Editing a nanobody against a bacterial DUF2384 protein

The target is a bacterial DUF2384 domain-containing protein: MATLAPEAADRGAVLTAAVARIADLWQWNNGRLGQVLGLSPATVSRLRHGQARLDPASKSFEAGQFLLRLFRSLDALLGSDDDAARRWLEADNLDLGGKPIDHVGTMRGLMGLCDYVDAWRARV

The starting binder is a nanobody: QVQLQESGGGLVQAGGSLRLSCAASGSIESMLASGWYRQAPGKEREFVATITARGKTNYADSVKGRFTISRDNAKNTVYLQMNSLKPEDTAVYYCAVLALYSSRRGRFRSYWGQGTQVTVSS

This is the structural model for those sequences.
Amino acid sequence: MATLAPEAADRGAVLTAAVARIADLWQWNNGRLGQVLGLSPATVSRLRHGQARLDPASKSFEAGQFLLRLFRSLDALLGSDDDAARRWLEADNLDLGGKPIDHVGTMRGLMGLCDYVDAWRARV
Amino acid sequence: QVQLQESGGGLVQAGGSLRLSCAASGSIESMLASGWYRQAPGKEREFVATITARGKTNYADSVKGRFTISRDNAKNTVYLQMNSLKPEDTAVYYCAVLALYSSRRGRFRSYWGQGTQVTVSS
């Protein structure tokens, strides 16, 4: 195998692979992932095909980190049931005043989703 | 709407057992996640246990090995089997569910029961 474990300098590649995998599991198109990362669908396509990586100094990288946190929290809450995760994201949620998926396009919205899901695991 | 009814609380001697039940009724289609929380006098409400629709469980460290959470999807009911009870387990126990409450409207909401008292005497 010519591919090595991620080096410290390859943290961009590691997060890129993670967010690409999340988009696959949640059946997101490049437009939706781009909305979260603040990137064009063309750039997202290159990220998902291993032709580009997130720059660790960028806001897109920060958004990717919160997306990964949301995925981990939701996966833990739902027992790795990706169908349930997709349904939760796409259905109206009266606690949130709308669909969770409509909140992923801003950093504040994404952080709010993380807080909502994390509260179920720690406290009410 | 959806209503939760806890039952099974009561007074028990230290070392004893109780089984709590939480029945969800109303326009509930499915319980995506369910859990038990407790609140002792003068303290904040704390996490006890959760169970997912697929049966994955999580427990607070203070109850691991003594408490078992389970669910019956056909009855929309969640259970908490509490063994080896200690006086520090004394609290009001609340059931909570994250549920799809309207089968054709596709809306999620968290719901909370009124609580059931568990008192463990030394």
């Amino acid at each position: 195998m010519a591919t090595l474990a991620p080096e410290a300098a390859d943290r961009g590649a590691v997060l890129t692979a993670a967010v690409a995998r999340i988009a696959d599991l949640w059946q997101w198109n490049n437009g939706r992932l781009g909305q979260v990362l603040g990137l064009s669908p063309a750039t997202v396509s290159r990220l998902r095909h291993g032709q580009a990586r997130l720059d660790p100094a960028s806001k897109s990288f920060e958004a990717g980190q919160f997306l990964l946190r949301l995925f981990r929290s939701l996966d833990a809450l739902l027992g790795s049931d990706d169908d349930a995760a997709r349904r939760w994201l796409e259905a109206d949620n009266l606690d949130l005043g709308g669909k969770p998926i409509d909140h992923v396009g801003t950093m504040r919205g994404l952080m709010g989703l993380c807080d909502y899901v994390d509260a179920w695991r720690a406290r009410v | 709407q959806v209503q939760l009814q806890e039952s099974g609380g009561g007074l028990v001697q230290a070392g004893g057992s109780l089984r709590l039940s939480c029945a969800a009724s109303g326009s509930i289609e499915s319980m995506l996640a369910s859990g038990w929380y407790r609140q002792a006098p003068g303290k904040e409400r704390e996490f006890v246990a959760t169970i997912t629709a697929r049966g994955k469980t999580n427990y607070a460290d203070s109850v691991k090995g003594r408490f078992t959470i389970s669910r019956d999807n056909a009855k929309n009911t969640v259970y908490l089997q509490m063994n080896s009870l200690k006086p520090e387990d004394t609290a009001v126990y609340y059931c909570a569910v994250l549920a799809l409450y309207s089968s054709r409207r596709g809306r999620f909401r968290s719901y909370w029961g009124q609580g059931t008292q568990v008192t463990v005497s030394s």

The site combines hydrophobic helix residues of the target (L77, L78, W88, L94, W120) with its acidic D81, D92 and D95. The binder's CDR1 and CDR2 loops sit around target L77 and L78, while CDR3 runs along A91 to D95 and joins the framework in contacting W120. Numbering is sequential along each chain and follows no antibody scheme. All structures and binding effects here are model predictions, and experiments might show otherwise. Each mutant is made from the best design so far, called the reference.

We begin with R54T in CDR2, which is predicted to be neutral. Arginine forms a salt bridge with target D81, whereas threonine only grazes L78 and G79, so the bridge seems dispensable. The reference keeps R54.

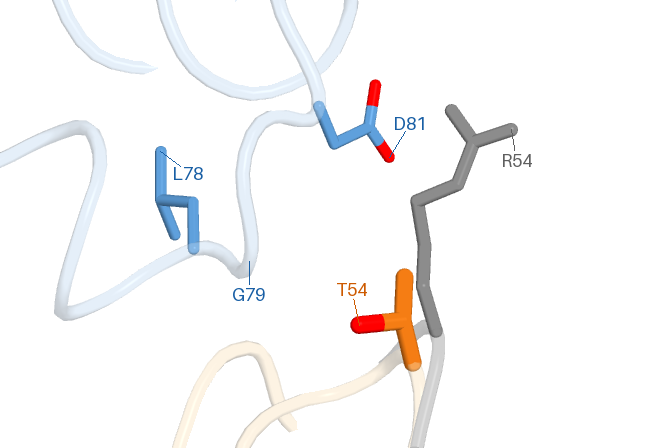
R54T beside target L78, G79 and D81, with the old side chain gray, the new one orange and target residues blue. These views use one predicted model apiece and draw its polar contacts as dashes; only those that persist from model to model count as bonds in the text.

K56W, also in CDR2, is predicted to be tolerated, without improving on the reference. Both side chains rest against target G79, and the large ring finds no additional partner. K56 stays.

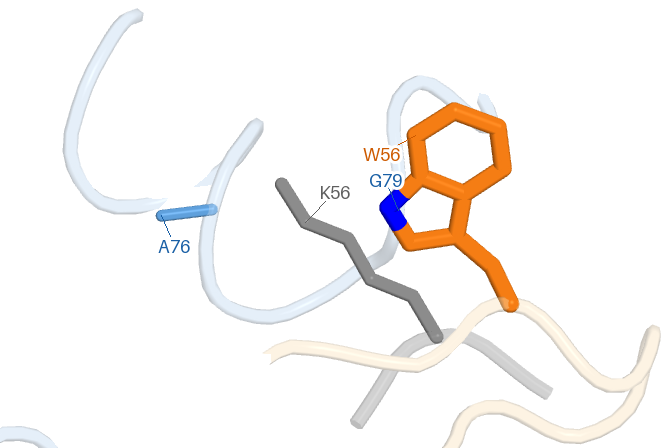
K56W with target A76 and G79.

Pairing L32I in CDR1 with R54K gives a mutant that ranks higher. Binder residue 32 shifts from target A84 and W88 to L78, and lysine preserves the salt bridge to D81. Binder R107 also gains contact with target L94. Better hydrophobic fit may contribute, but neither edit is tested alone. Both enter the reference.

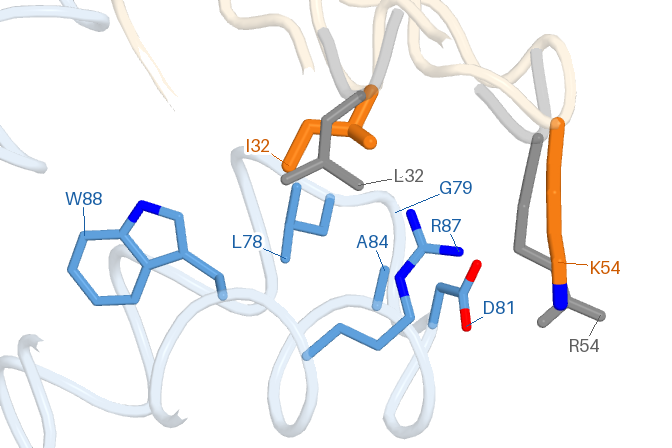
L32I and R54K with target L78, D81, A84 and W88.

K54D together with S110Q in CDR3 is predicted to be severely damaging. The mutant cannot be placed reliably on the target, so we reason from the old contacts. Aspartate would face the like charge of target D81, and glutamine may be too long to reproduce serine's hydrogen bonding to target D95. Neither edit is kept.

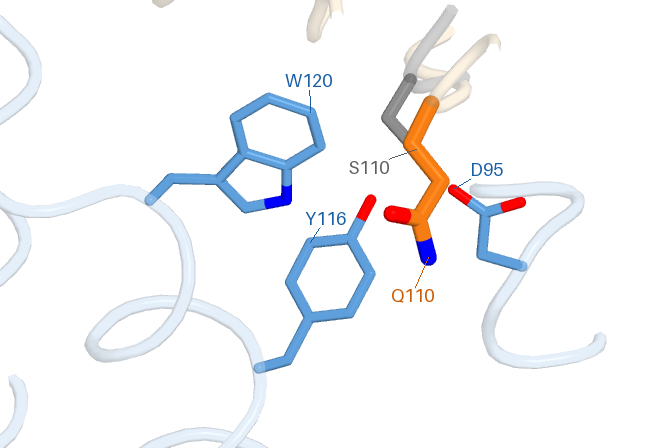
S110Q with target D95, Y116 and W120.

The next mutant combines A33G in CDR1 with L98D, R105Y and F108N in CDR3, and ranks far lower. Its binding geometry is uncertain. In the reference, A33 touches target L77, L98 touches W120, and F108 lies against R87, W88, A91 and N93. Stripping away these nonpolar surfaces probably outweighs any relief of repulsion between binder R105 and target K99. The reference stands.

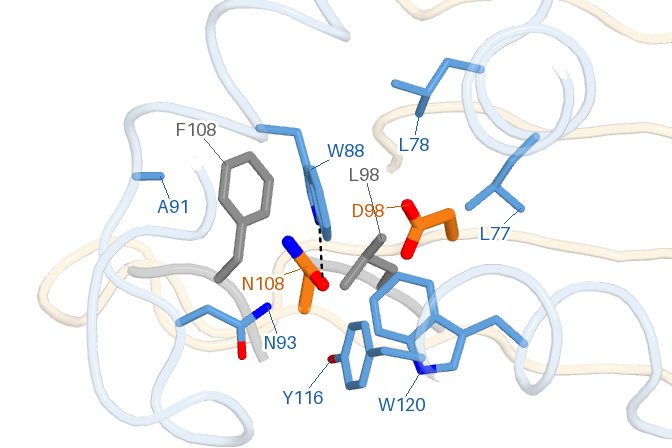
F108N and L98D with target W88, A91, N93 and W120.

S30A, K56Q, V97W and S110G, spread over all three loops, are computed to be strongly unfavorable and are discarded. No dependable complex emerges. Glycine removes the hydroxyl facing target D95, and tryptophan may not fit where valine just brushes target W120, though the blame cannot be apportioned.

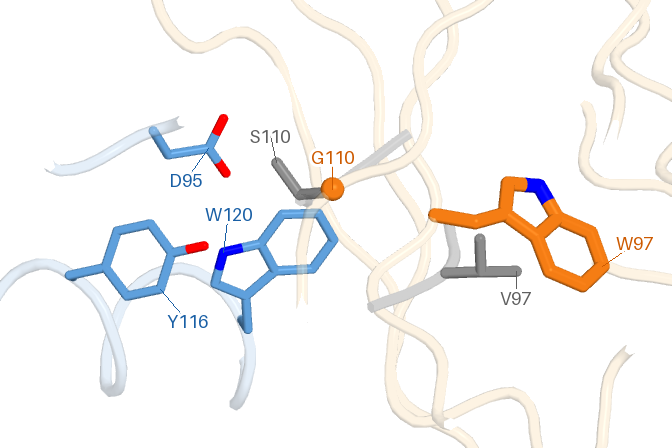
S110G and V97W with target D95, Y116 and W120.

With L100F, Y101S, G106D and F108D, all in CDR3, the nanobody is expected to be a weaker binder. Its placement is unresolved, but it lacks the Y101 ring that meets target L94 and the F108 ring that meets target W88. The added acids might also repel target D92. These edits are dropped.

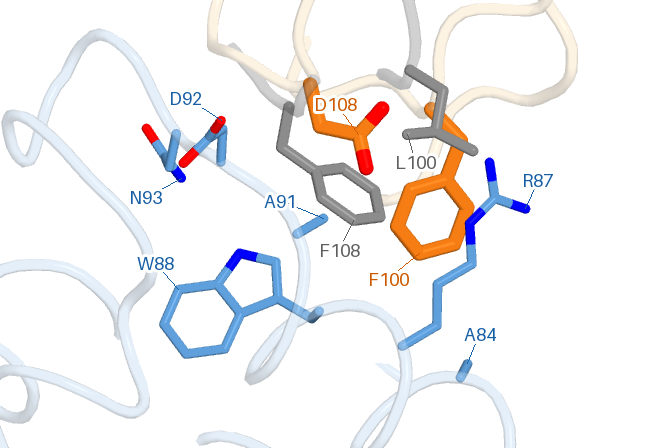
F108D and L100F with target R87, W88, A91 and D92.

T52S in CDR2 is predicted to be highly advantageous and joins the reference. Threonine contacts target L78 and G79, while serine, one methyl group smaller, retains only L78. Elsewhere, binder I32 gains contact with target A84, and binder N58 forms a hydrogen bond to the backbone of target A76. The smaller side chain plausibly lets its neighbors settle closer.

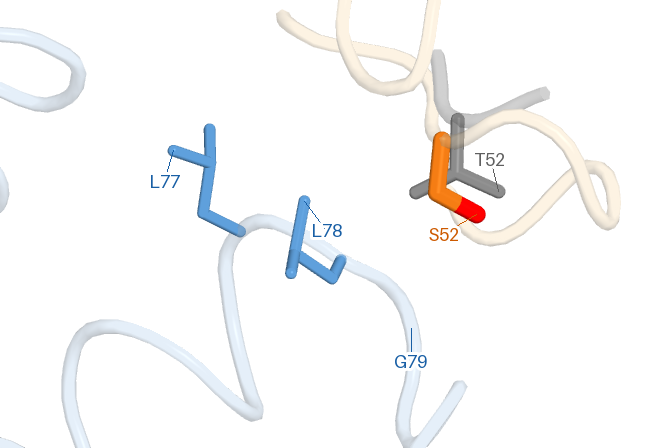
T52S with target L77, L78 and G79.

Combining S30D, I32L, K54W and A96F is predicted to be very deleterious, and the reference is unchanged. There is no trustworthy arrangement to inspect. Binder A96 already touches target W120, so phenylalanine may crowd it, while K54W removes a positive charge beside target D81. The effect of I32L cannot be separated from the rest.

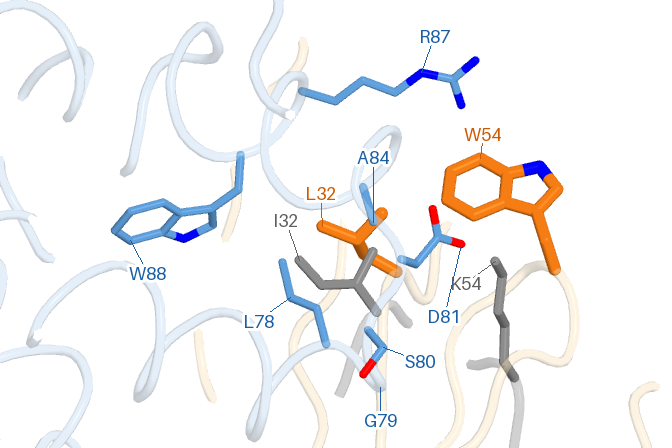
I32L and K54W with target L78, D81, A84 and W88.

The CDR3 mutant V97I, L98F, R109E and S110Y ranks far below the reference and is set aside. How it would dock is unclear. Binder L98 and S110 both lie against target W120, where two new rings may lack room, and glutamate would bring negative charge near target D95.

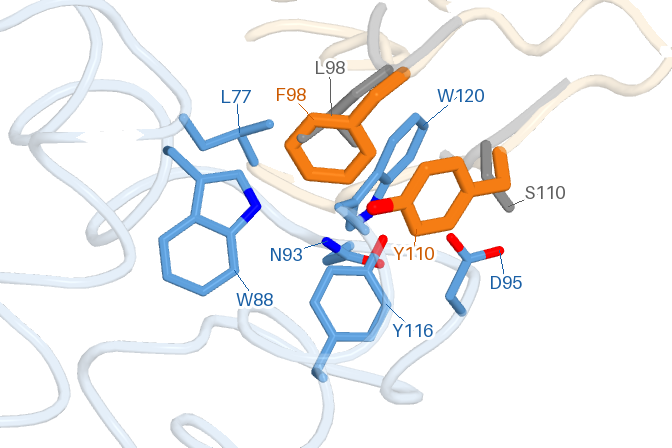
S110Y and L98F, laid onto the earlier design's pose, with target W88, D95, Y116 and W120.

Another CDR3 set, G106R, R107Q, R109H and S110T, is predicted to be beneficial. Binder R106 only skims target D92, and Q107 keeps contact with D92 while losing L94. H109 stays against target L94 and adds a hydrogen bond to D95. T110 preserves serine's interactions with target D95 and W120 and adds a hydrogen bond to Y116. The extended polar network is a likely explanation, although no edit is isolated. All four are carried forward.

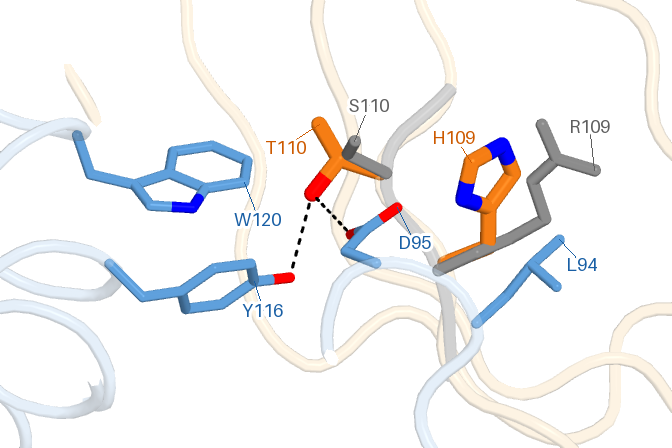
S110T and R109H with target L94, D95, Y116 and W120.

A33V with S52N is computed to be highly unfavorable and is not retained. Locally it looks attractive: valine reaches target W120 as well as L77, and asparagine adds hydrogen bonds to the target backbone at L77 and L78. However, binder S30 and N58 lose their hydrogen bonds to target R87 and A76, and binder I32 loses target A84. The last two losses undo the gains seen with T52S, suggesting that extra bulk displaces the loops.

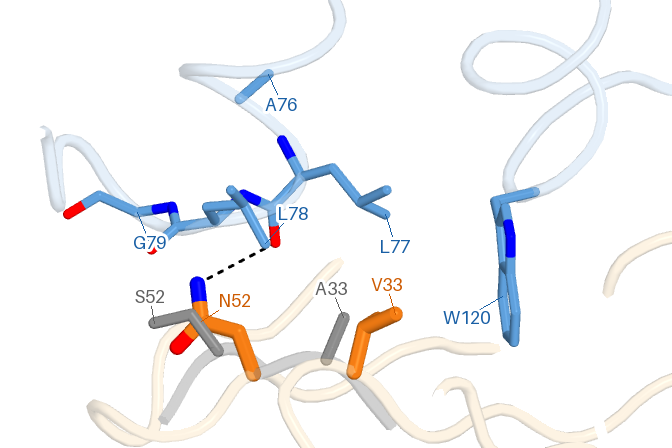
S52N and A33V with target A76, L77, L78 and W120.

T110L alone yields what is expected to be a much weaker binder. Leucine still touches target W120, and its backbone still bonds to D95, but the side-chain hydrogen bonds to target D95 and Y116 vanish. Binder F108 also loses target N93, and new contacts from binder E44 and H109 do not compensate. This single edit points to the value of a small side chain with a hydroxyl, and T110 stays.

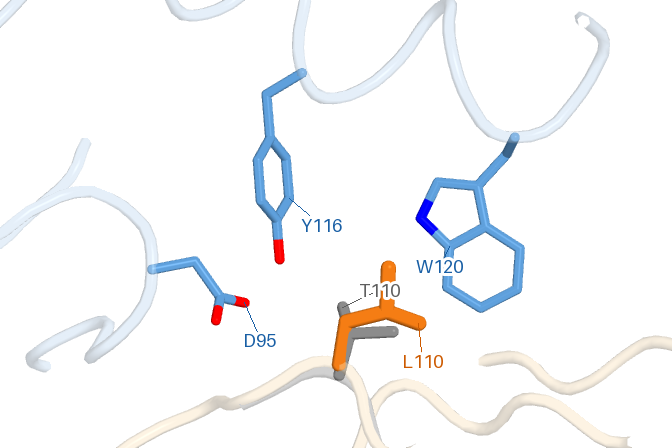
T110L with target D95, Y116 and W120.

Together, N58Q, V97F, H109V and T110V are predicted to be very damaging, leaving the reference in place. The resulting complex is too uncertain to read. Valines cannot supply the side-chain hydrogen bonds to target D95 and Y116, and glutamine may miss the target A76 backbone that N58 reaches.

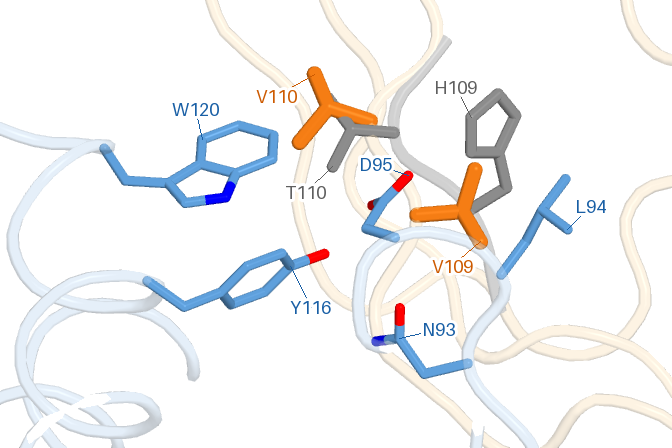
T110V and H109V, laid onto the earlier design's pose, with target L94, D95, Y116 and W120.

The combination I32L, A33L, K56N and S103G is computed to be favorable and becomes the reference. L32 keeps isoleucine's contacts with target L78, A84 and W88, while L33 extends from target L77 to W120. Where lysine meets only target G79, N56 also touches L78 and hydrogen-bonds to the backbone of A76 and L77. Binder residue 103 has no lasting contact in either form, and binder S30 loses its bond to target R87. The gain may come from L33, N56 or both. Because leucine is accommodated at 33, S52N becomes the likelier culprit in the earlier pair, though valine's different shape could matter.

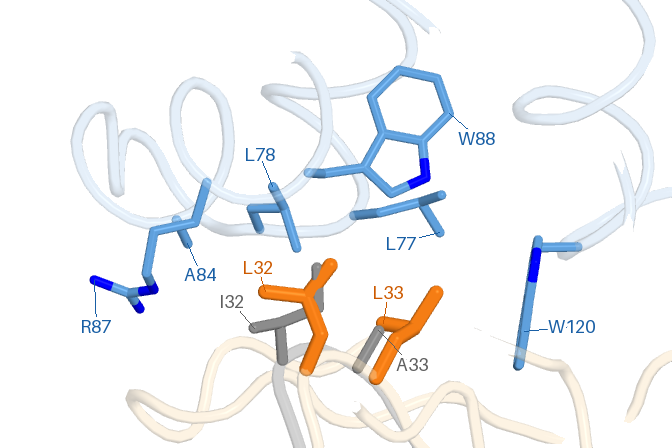
I32L and A33L with target L77, L78, A84, W88 and W120.

This mutant is the best overall and is predicted to bind far better than the starting design: QVQLQESGGGLVQAGGSLRLSCAASGSIESMLLSGWYRQAPGKEREFVATISAKGNTNYADSVKGRFTISRDNAKNTVYLQMNSLKPEDTAVYYCAVLALYSGRRRQFHTYWGQGTQVTVSS

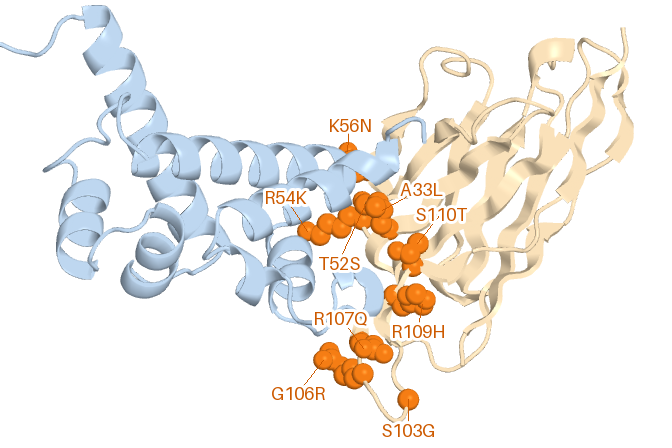
The final complex, with the target pale blue, the binder pale orange and side chains that differ from the start as orange spheres.

Against this target, the predictions favor hydrophobic coverage bordered by well-placed hydrogen bonds. Binder L32 and L33 cover target L77, L78 and W88, with isoleucine also acceptable at 32. Binder L33, Y37, A96 and L98 surround target W120, and the aromatic F108 meets target W88 while its backbone pairs with D92 and L94.

The polar preferences are a small hydroxyl side chain at binder 110, with T110 and H109 serving target D95 and Y116, and serine at 52, with asparagines at 56 and 58 reaching the target backbone. A positive charge at binder 54 suits target D81 but appears optional. The clearest thing to avoid is replacing the hydroxyl side chain at 110 with a larger nonpolar one. Combined edits warn, less decisively, against acids at binder 54, 98, 108 and 109, enlarging 52, and aromatic rings at 96 to 98.